The target is a DUF1871 domain-containing protein from Listeria.

Target sequence: MKSNVVKSVINEWDPINLFPLAPENEYEVEIASIGKFMEESSNMTVAKLSKRIGETFVEAFGIDVYTQTSEGEIAKQILKNFYND

Starting minibinder: NEVEEIKERMREYKEASIERLEKAVEELGDPEFREELEELIEELEEEEEEAEEEEDEEGIEAVFRKIRQAIAKFIKKLQAAIKRKKQ

The two are predicted to dock like this:
Amino acid sequence: MKSNVVKSVINEWDPINLFPLAPENEYEVEIASIGKFMEESSNMTVAKLSKRIGETFVEAFGIDVYTQTSEGEIAKQILKNFYND
Amino acid sequence: NEVEEIKERMREYKEASIERLEKAVEELGDPEFREELEELIEELEEEEEEAEEEEDEEGIEAVFRKIRQAIAKFIKKLQAAIKRKKQ
Repeated sequence: MKSNVVKSVINEWDPINLFPLAPENEYEVEIASIGKFMEESSNMTVAKLSKRIGETFVEAFGIDVYTQTSEGEIAKQILKNFYND
Repeated sequence: NEVEEIKERMREYKEASIERLEKAVEELGDPEFREELEELIEELEEEEEEAEEEEDEEGIEAVFRKIRQAIAKFIKKLQAAIKRKKQ
């Protein structure tokens, strides 16, 4: 299922390095938000998704916890697998 | 009731997180982290008391985010200490 692509990539990414101490569903809110954004967009690009991923994590964790990282690479991974289903 | 569902998820998240952190702090054996964990627990209880005053989903979600952020800060410090001990 397409929502599982976002879950798999985000959980493996673990941008705040919370696993294994955090619960397996730690990022479920961010995963759902990103998945909804992708479903509602008709012209998804790496740049749009990358920006939304960064905004989502900054909103959830704040700049004290979340350090901007490789959102562009993560967006590429998500897009590659999201549309190949 | 969605507000009550969010409060229940928040409490379950807090309790599960603290249980895991207590195990990791015990394994590390550093008394400073044990003291910091107790301080975190007190902070989280204060946030939950604040949540009892919230009447809508947006307010409860903001408290939930504060709880997640506080736990995340502690986890990052604890993980760094665990890695240093393993080196």

Every structure and binding outcome described here is computed from models of the complex, not measured.

## R68Q/K73R

The R68Q/K73R mutant's predicted engagement with the target fades sharply. In the baseline, the best design so far, binder Arg68 on helix 3 forms salt bridges with target Glu26 and Glu30, while binder Lys73 rests against target Val65. The mutant has no reliable bound model. Losing a positive charge beside these acids is a plausible cause, though the substitutions are not separated.

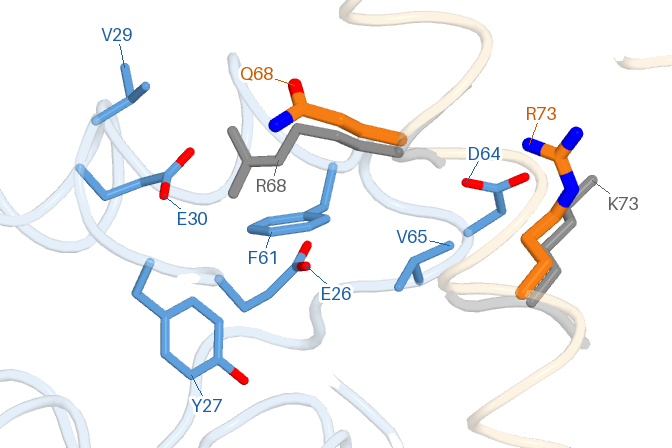
R68Q/K73R near target Glu26, Glu30 and Val65, with old side chains gray, new ones orange and target residues blue. Dashes in these pictures mark polar contacts in a single prediction; the text counts only contacts that most of the models share.

## R65Y/R68F

The predicted affinity of R65Y/R68F trails the baseline's by a wide margin. Binder Arg65 only grazes target Glu59 and Ala60, and aromatic rings now replace both it and Arg68. No convincing complex emerges, perhaps because neutral rings complement this acidic surface poorly.

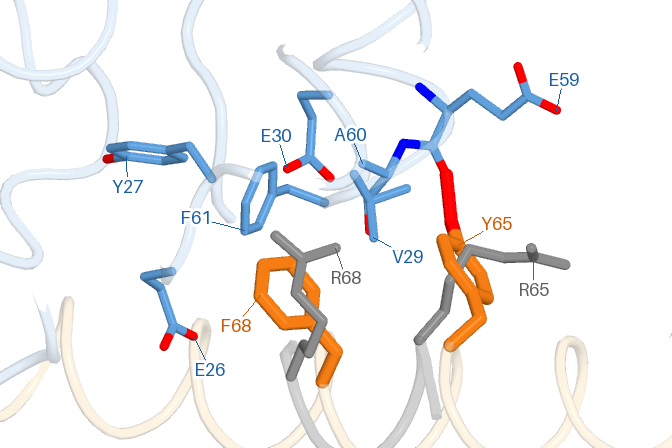
R65Y/R68F near target Glu26, Glu30, Glu59 and Ala60.

## R68Q/A72Q

Calculations indicate that R68Q/A72Q disfavors complex formation. Binder Gln68 merely brushes target Val29, giving up the salt bridges and a hydrogen bond to the Glu26 backbone. Binder Gln72 keeps alanine's packing on target Leu18 and Phe61 and adds hydrogen bonds to Glu26, but binder Tyr13 slips off target Pro23. The new neutral contacts apparently cannot offset the losses.

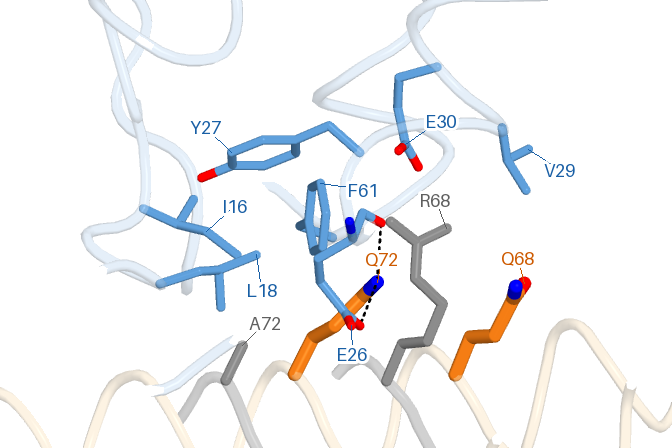
R68Q/A72Q with target Leu18, Glu26, Val29 and Phe61.

## E8Q/E32D

E8Q/E32D appears to leave predicted binding about the same. These positions, on binder helices 1 and 2, have no lasting target contact before or after. Binder Arg20 gains a hydrogen bond to the backbone of target Pro20 without evident benefit, and the baseline stays.

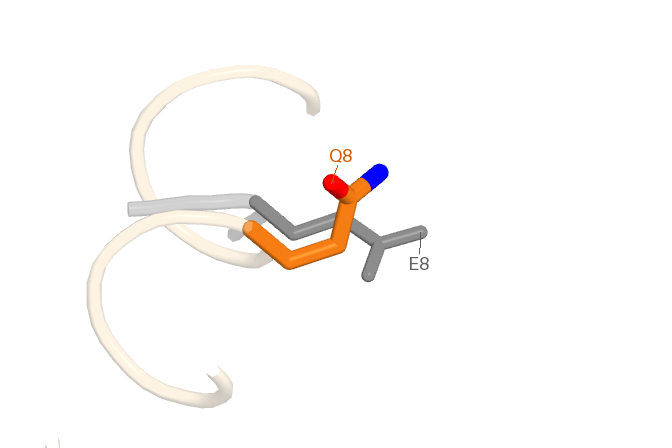
E8Q, with no target residue near enough to draw.

## I75W/Q79V

Modeled binding after I75W/Q79V is far worse than the baseline's. On helix 3, binder Ile75 sits against target Leu18, Leu21 and Ala22, and binder Gln79 hydrogen-bonds to the backbone of target Asn17 and Phe19. The mutant cannot be placed with confidence. Tryptophan may crowd the loop, and valine's side chain cannot hydrogen-bond, so either could contribute.

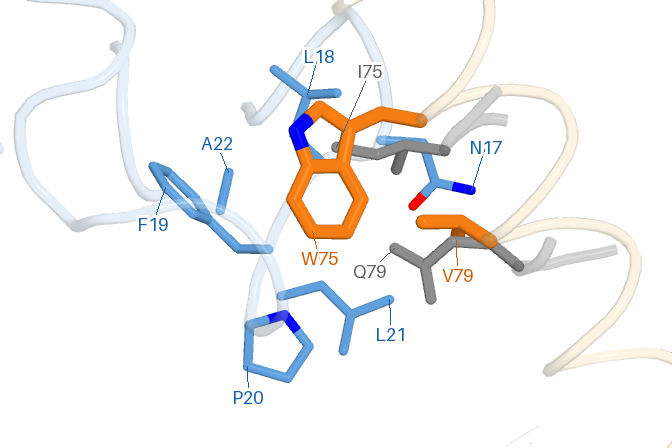
I75W/Q79V beside the target loop from Asn17 to Ala22.

## I75M

The I75M mutant's engagement with the target likely remains steady. Methionine covers target Leu18, Leu21 and Ala22 as isoleucine does, suggesting that this hydrophobic patch accepts a flexible chain of similar size. Binder Tyr13 loses touch with target Pro23, and binder Ala72 with Leu18, at little apparent cost. The baseline keeps Ile75.

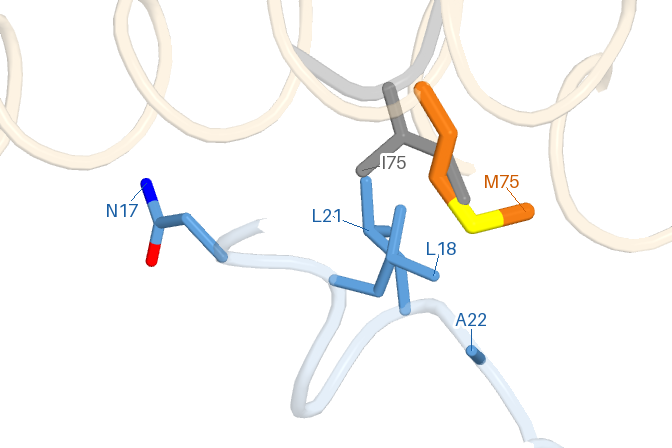
I75M with target Leu18, Leu21 and Ala22.

## K76Y

The computed affinity of K76Y falls below the baseline's. Binder Lys76 on helix 3 lies against target Ile16 and donates a hydrogen bond to the Val65 backbone. Tyrosine loses that bond and hardly reaches Ile16, so its long, rigid ring seems poorly placed for the backbone groups here.

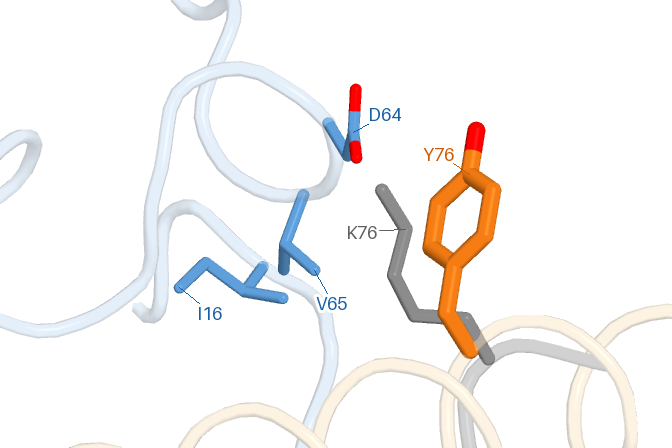
K76Y near target Ile16, Asp64 and Val65.

## A24G

The calculations find A24G roughly neutral toward complex formation. Binder Ala24 on helix 1 only skims target Leu21, and glycine makes no stable contact. Binder Gln79 also loses its bond to the target Phe19 backbone, suggesting that neither interaction is essential. The substitution is not kept.

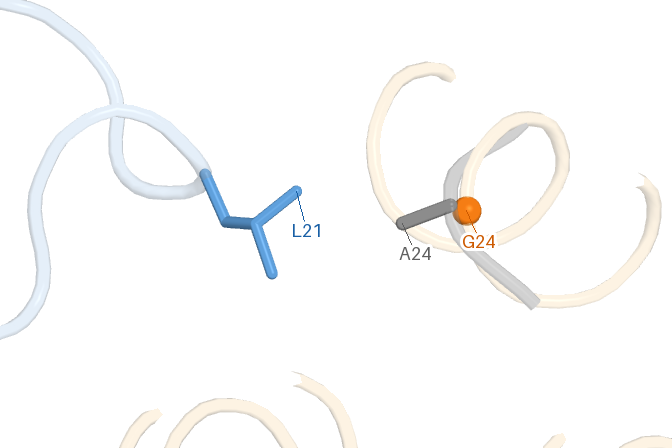
A24G near target Leu21.

## K73I/I75L

K73I/I75L appears to impair binding in the model. Binder Ile73 still meets target Val65, and Leu75 still covers target Leu18, Leu21 and Ala22. The contacts lost elsewhere are those that I75M sheds harmlessly, so they do not explain the decline. Removing lysine's charge near target Asp64 might matter, but the pair leaves this unresolved.

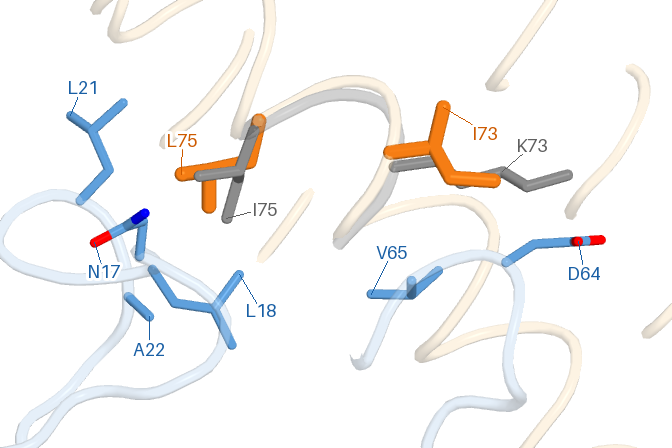
K73I/I75L with target Leu18, Leu21, Ala22, Asp64 and Val65.

## R68L/Q79M

Binding after R68L/Q79M is predicted to be much weaker than the baseline's. Nonpolar chains replace the binder's charged partner for target Glu26 and Glu30 and its amide partner for the Asn17 and Phe19 backbone. No dependable complex is found, plausibly because polar anchors go at both ends of the contact stretch of helix 3.

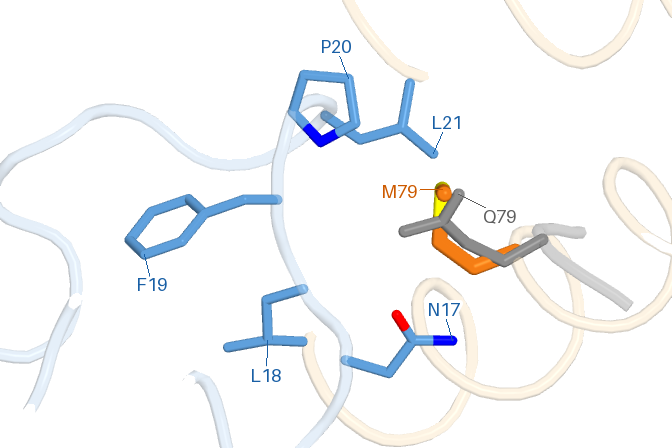
Q79M beside target Asn17, Phe19 and Leu21.

## R65T/R68W

The R65T/R68W mutant's engagement with the target likely drops steeply. The binder again loses its arginines facing target Glu26, Glu30 and Glu59, and its placement becomes uncertain. Every mutant lacking Arg68 fares worse, which points to that residue's importance, although each carries another substitution.

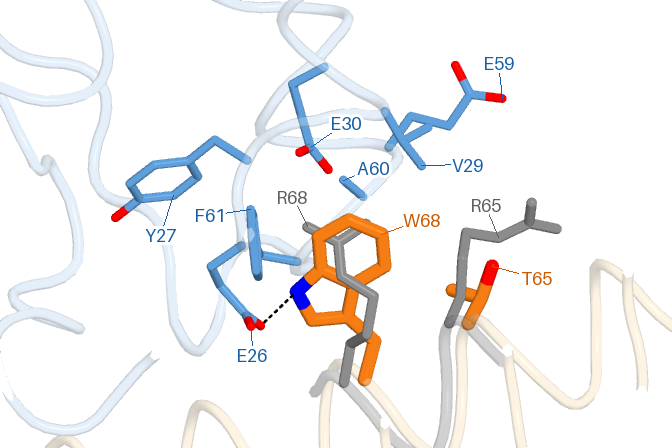
R65T/R68W near target Glu26, Glu30, Glu59 and Ala60.

## Q79I

The affinity expected from Q79I is lower than the baseline's. Isoleucine preserves the binder's packing on target Leu21 but forfeits the hydrogen bonds to the Asn17 and Phe19 backbone. This lone substitution suggests that the loop's exposed backbone needs a polar partner, which hydrophobic contact does not replace.

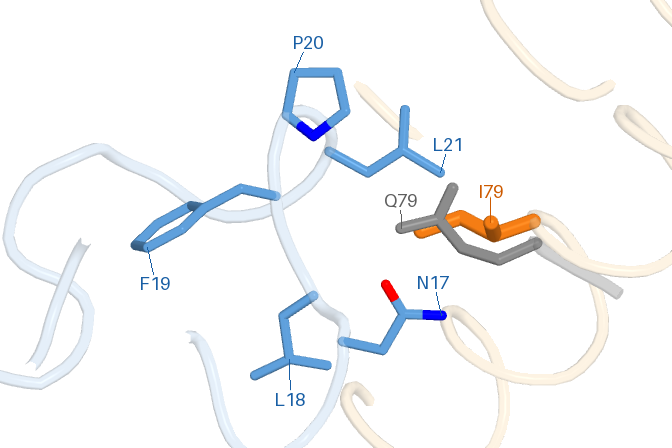
Q79I with target Asn17, Phe19 and Leu21.

## R20K/K76H

Calculations indicate that R20K/K76H favors complex formation, and it becomes the baseline. On binder helix 1, Arg20 packs only against target Pro23, whereas Lys20 lies along Leu21, Ala22 and Pro23 and hydrogen-bonds to the Pro20 backbone. Binder Ala16 and Ser17 also settle onto Pro23. Binder His76 trades lysine's packing on target Ile16 and bond to Val65 for a hydrogen bond to the Ile16 backbone.

In exchange, binder Ala72 leaves target Phe61, and binder Gln79 loses its Phe19 bond and Leu21 packing. A closer fit of helix 1 to the loop may explain the gain, but neither substitution can be credited alone.

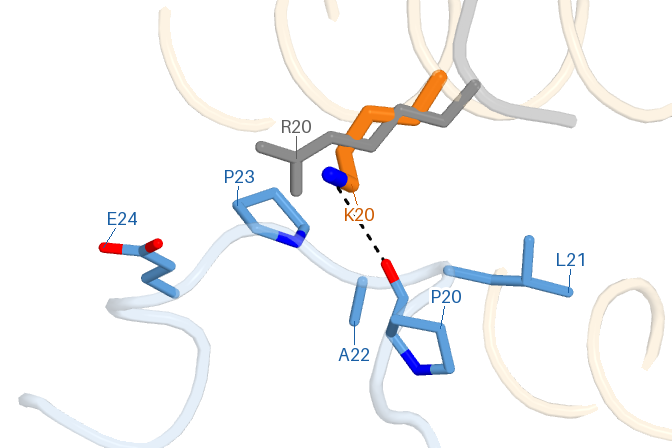
R20K with target Pro20, Leu21, Ala22 and Pro23.

## K73L

K73L appears to weaken predicted binding greatly relative to the new baseline. Leucine packs on target Val65 just as lysine does. Binder Arg65 comes off target Ala60, but binder Lys20, Ala72 and Gln79 gain contacts, so the contacts explain little. As with K73I/I75L, lost charge near target Asp64 is a possible cause, although no salt bridge is seen there.

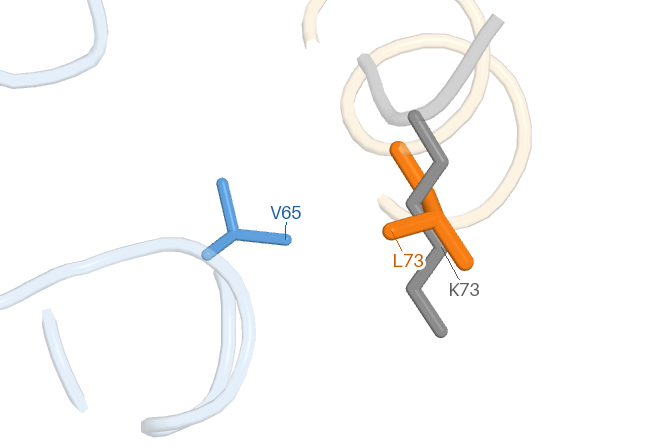
K73L beside target Val65.

## Y13V

Modeled binding after Y13V is far poorer than the baseline's. Binder Tyr13 on helix 1 packs against target Pro23 and Glu26 and hydrogen-bonds to Glu26. Valine, short and without a hydroxyl, scarcely reaches Glu26, and binder Ser17 also leaves Pro23. Contacts gained along helix 3 do not compensate. Since I75M tolerates losing the Tyr13 contact with Pro23, the hold on Glu26 is probably the more important role.

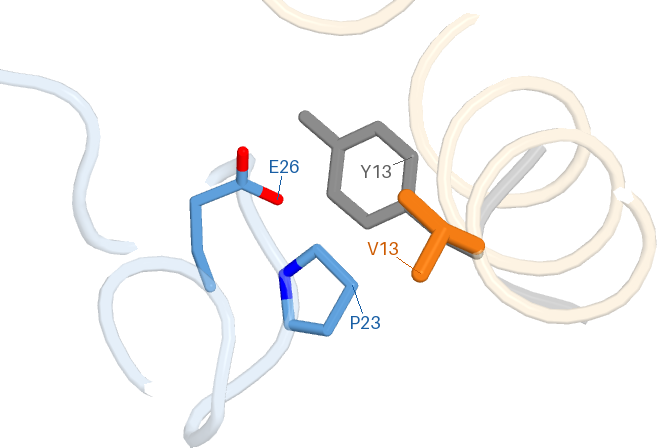
Y13V with target Pro23 and Glu26.

## E49K

The E49K mutant's engagement with the target likely strengthens, and it joins R20K/K76H in the baseline. Position 49 on binder helix 2 makes no persistent target contact with either side chain, so contacts do not explain the gain. Reversing this charge may reduce long-range repulsion between the glutamate-rich binder and the acidic site, or steady the binder's fold.

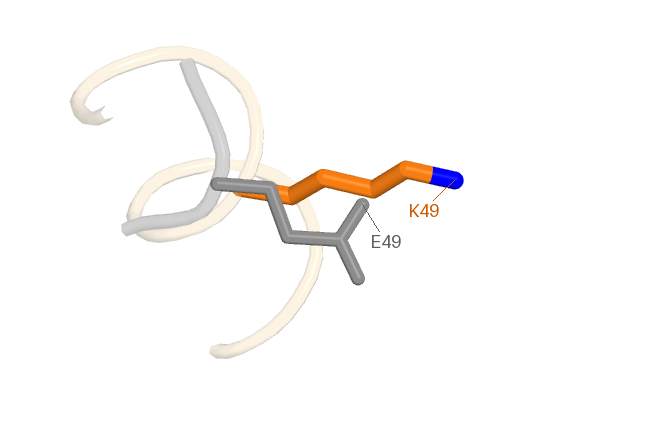
E49K, with no target residue within drawing range.

## K83R

The predicted affinity of K83R trails the baseline's, so Lys83 stays. Neither side chain at this position, near the end of binder helix 3, holds a target contact, and the charge is unchanged. The modeled interface offers no explanation.

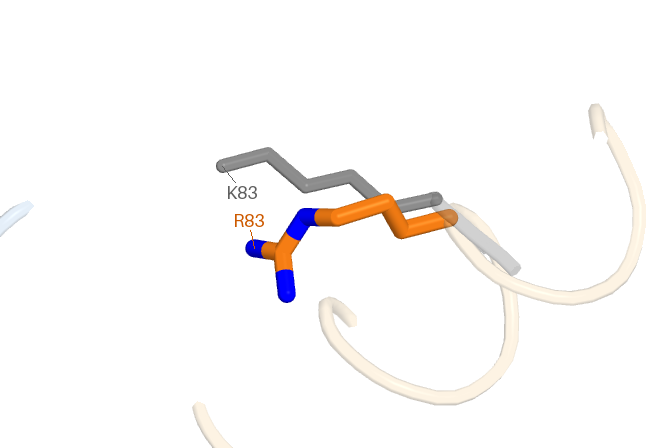
K83R, with no target residue close enough to show.

## The final design

The best design overall carries R20K/E49K/K76H. It is predicted to bind far better than the starting design, with a confidently modeled interface.

Final sequence: NEVEEIKERMREYKEASIEKLEKAVEELGDPEFREELEELIEELEEEEKEAEEEEDEEGIEAVFRKIRQAIAKFIHKLQAAIKRKKQ

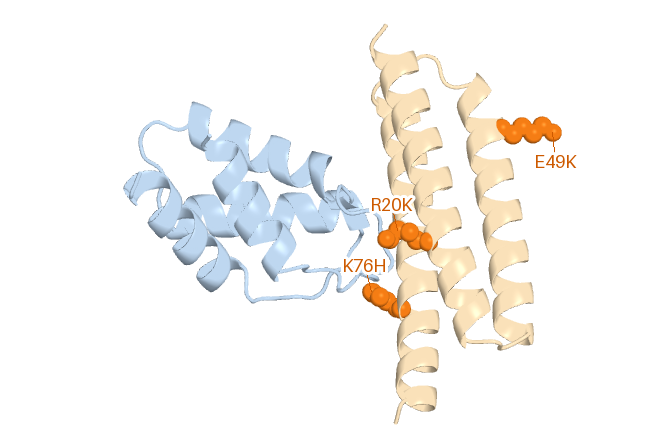
The final complex, with the target pale blue, the binder pale orange and the R20K/E49K/K76H side chains as orange spheres.

## What this target wants

The predictions favor a binder that meets the target's acidic helix with charged and polar groups: arginine at binder position 68 for target Glu26 and Glu30, and tyrosine at 13 for Glu26. Along the target loop from Ile16 to Pro23, they favor a medium hydrophobic chain at binder position 75, isoleucine or methionine, with glutamine at 79 to bond to the Asn17 backbone. Lys20 and His76, favored as a pair, supply further backbone hydrogen bonds.

Binder Ala16, Ser17, Arg65, Gln69, Ala72 and Leu78 complete the modeled interface, though none is tested alone. Lysine is preferred at 73, beside target Val65, and away from the interface at 49 and 83.

The predictions argue against neutralizing binder position 68, shrinking 13 to valine, putting tyrosine at 76, or making 73 or 79 purely hydrophobic. Even where a nonpolar replacement keeps the packing, losing the polar group tends to lower predicted binding.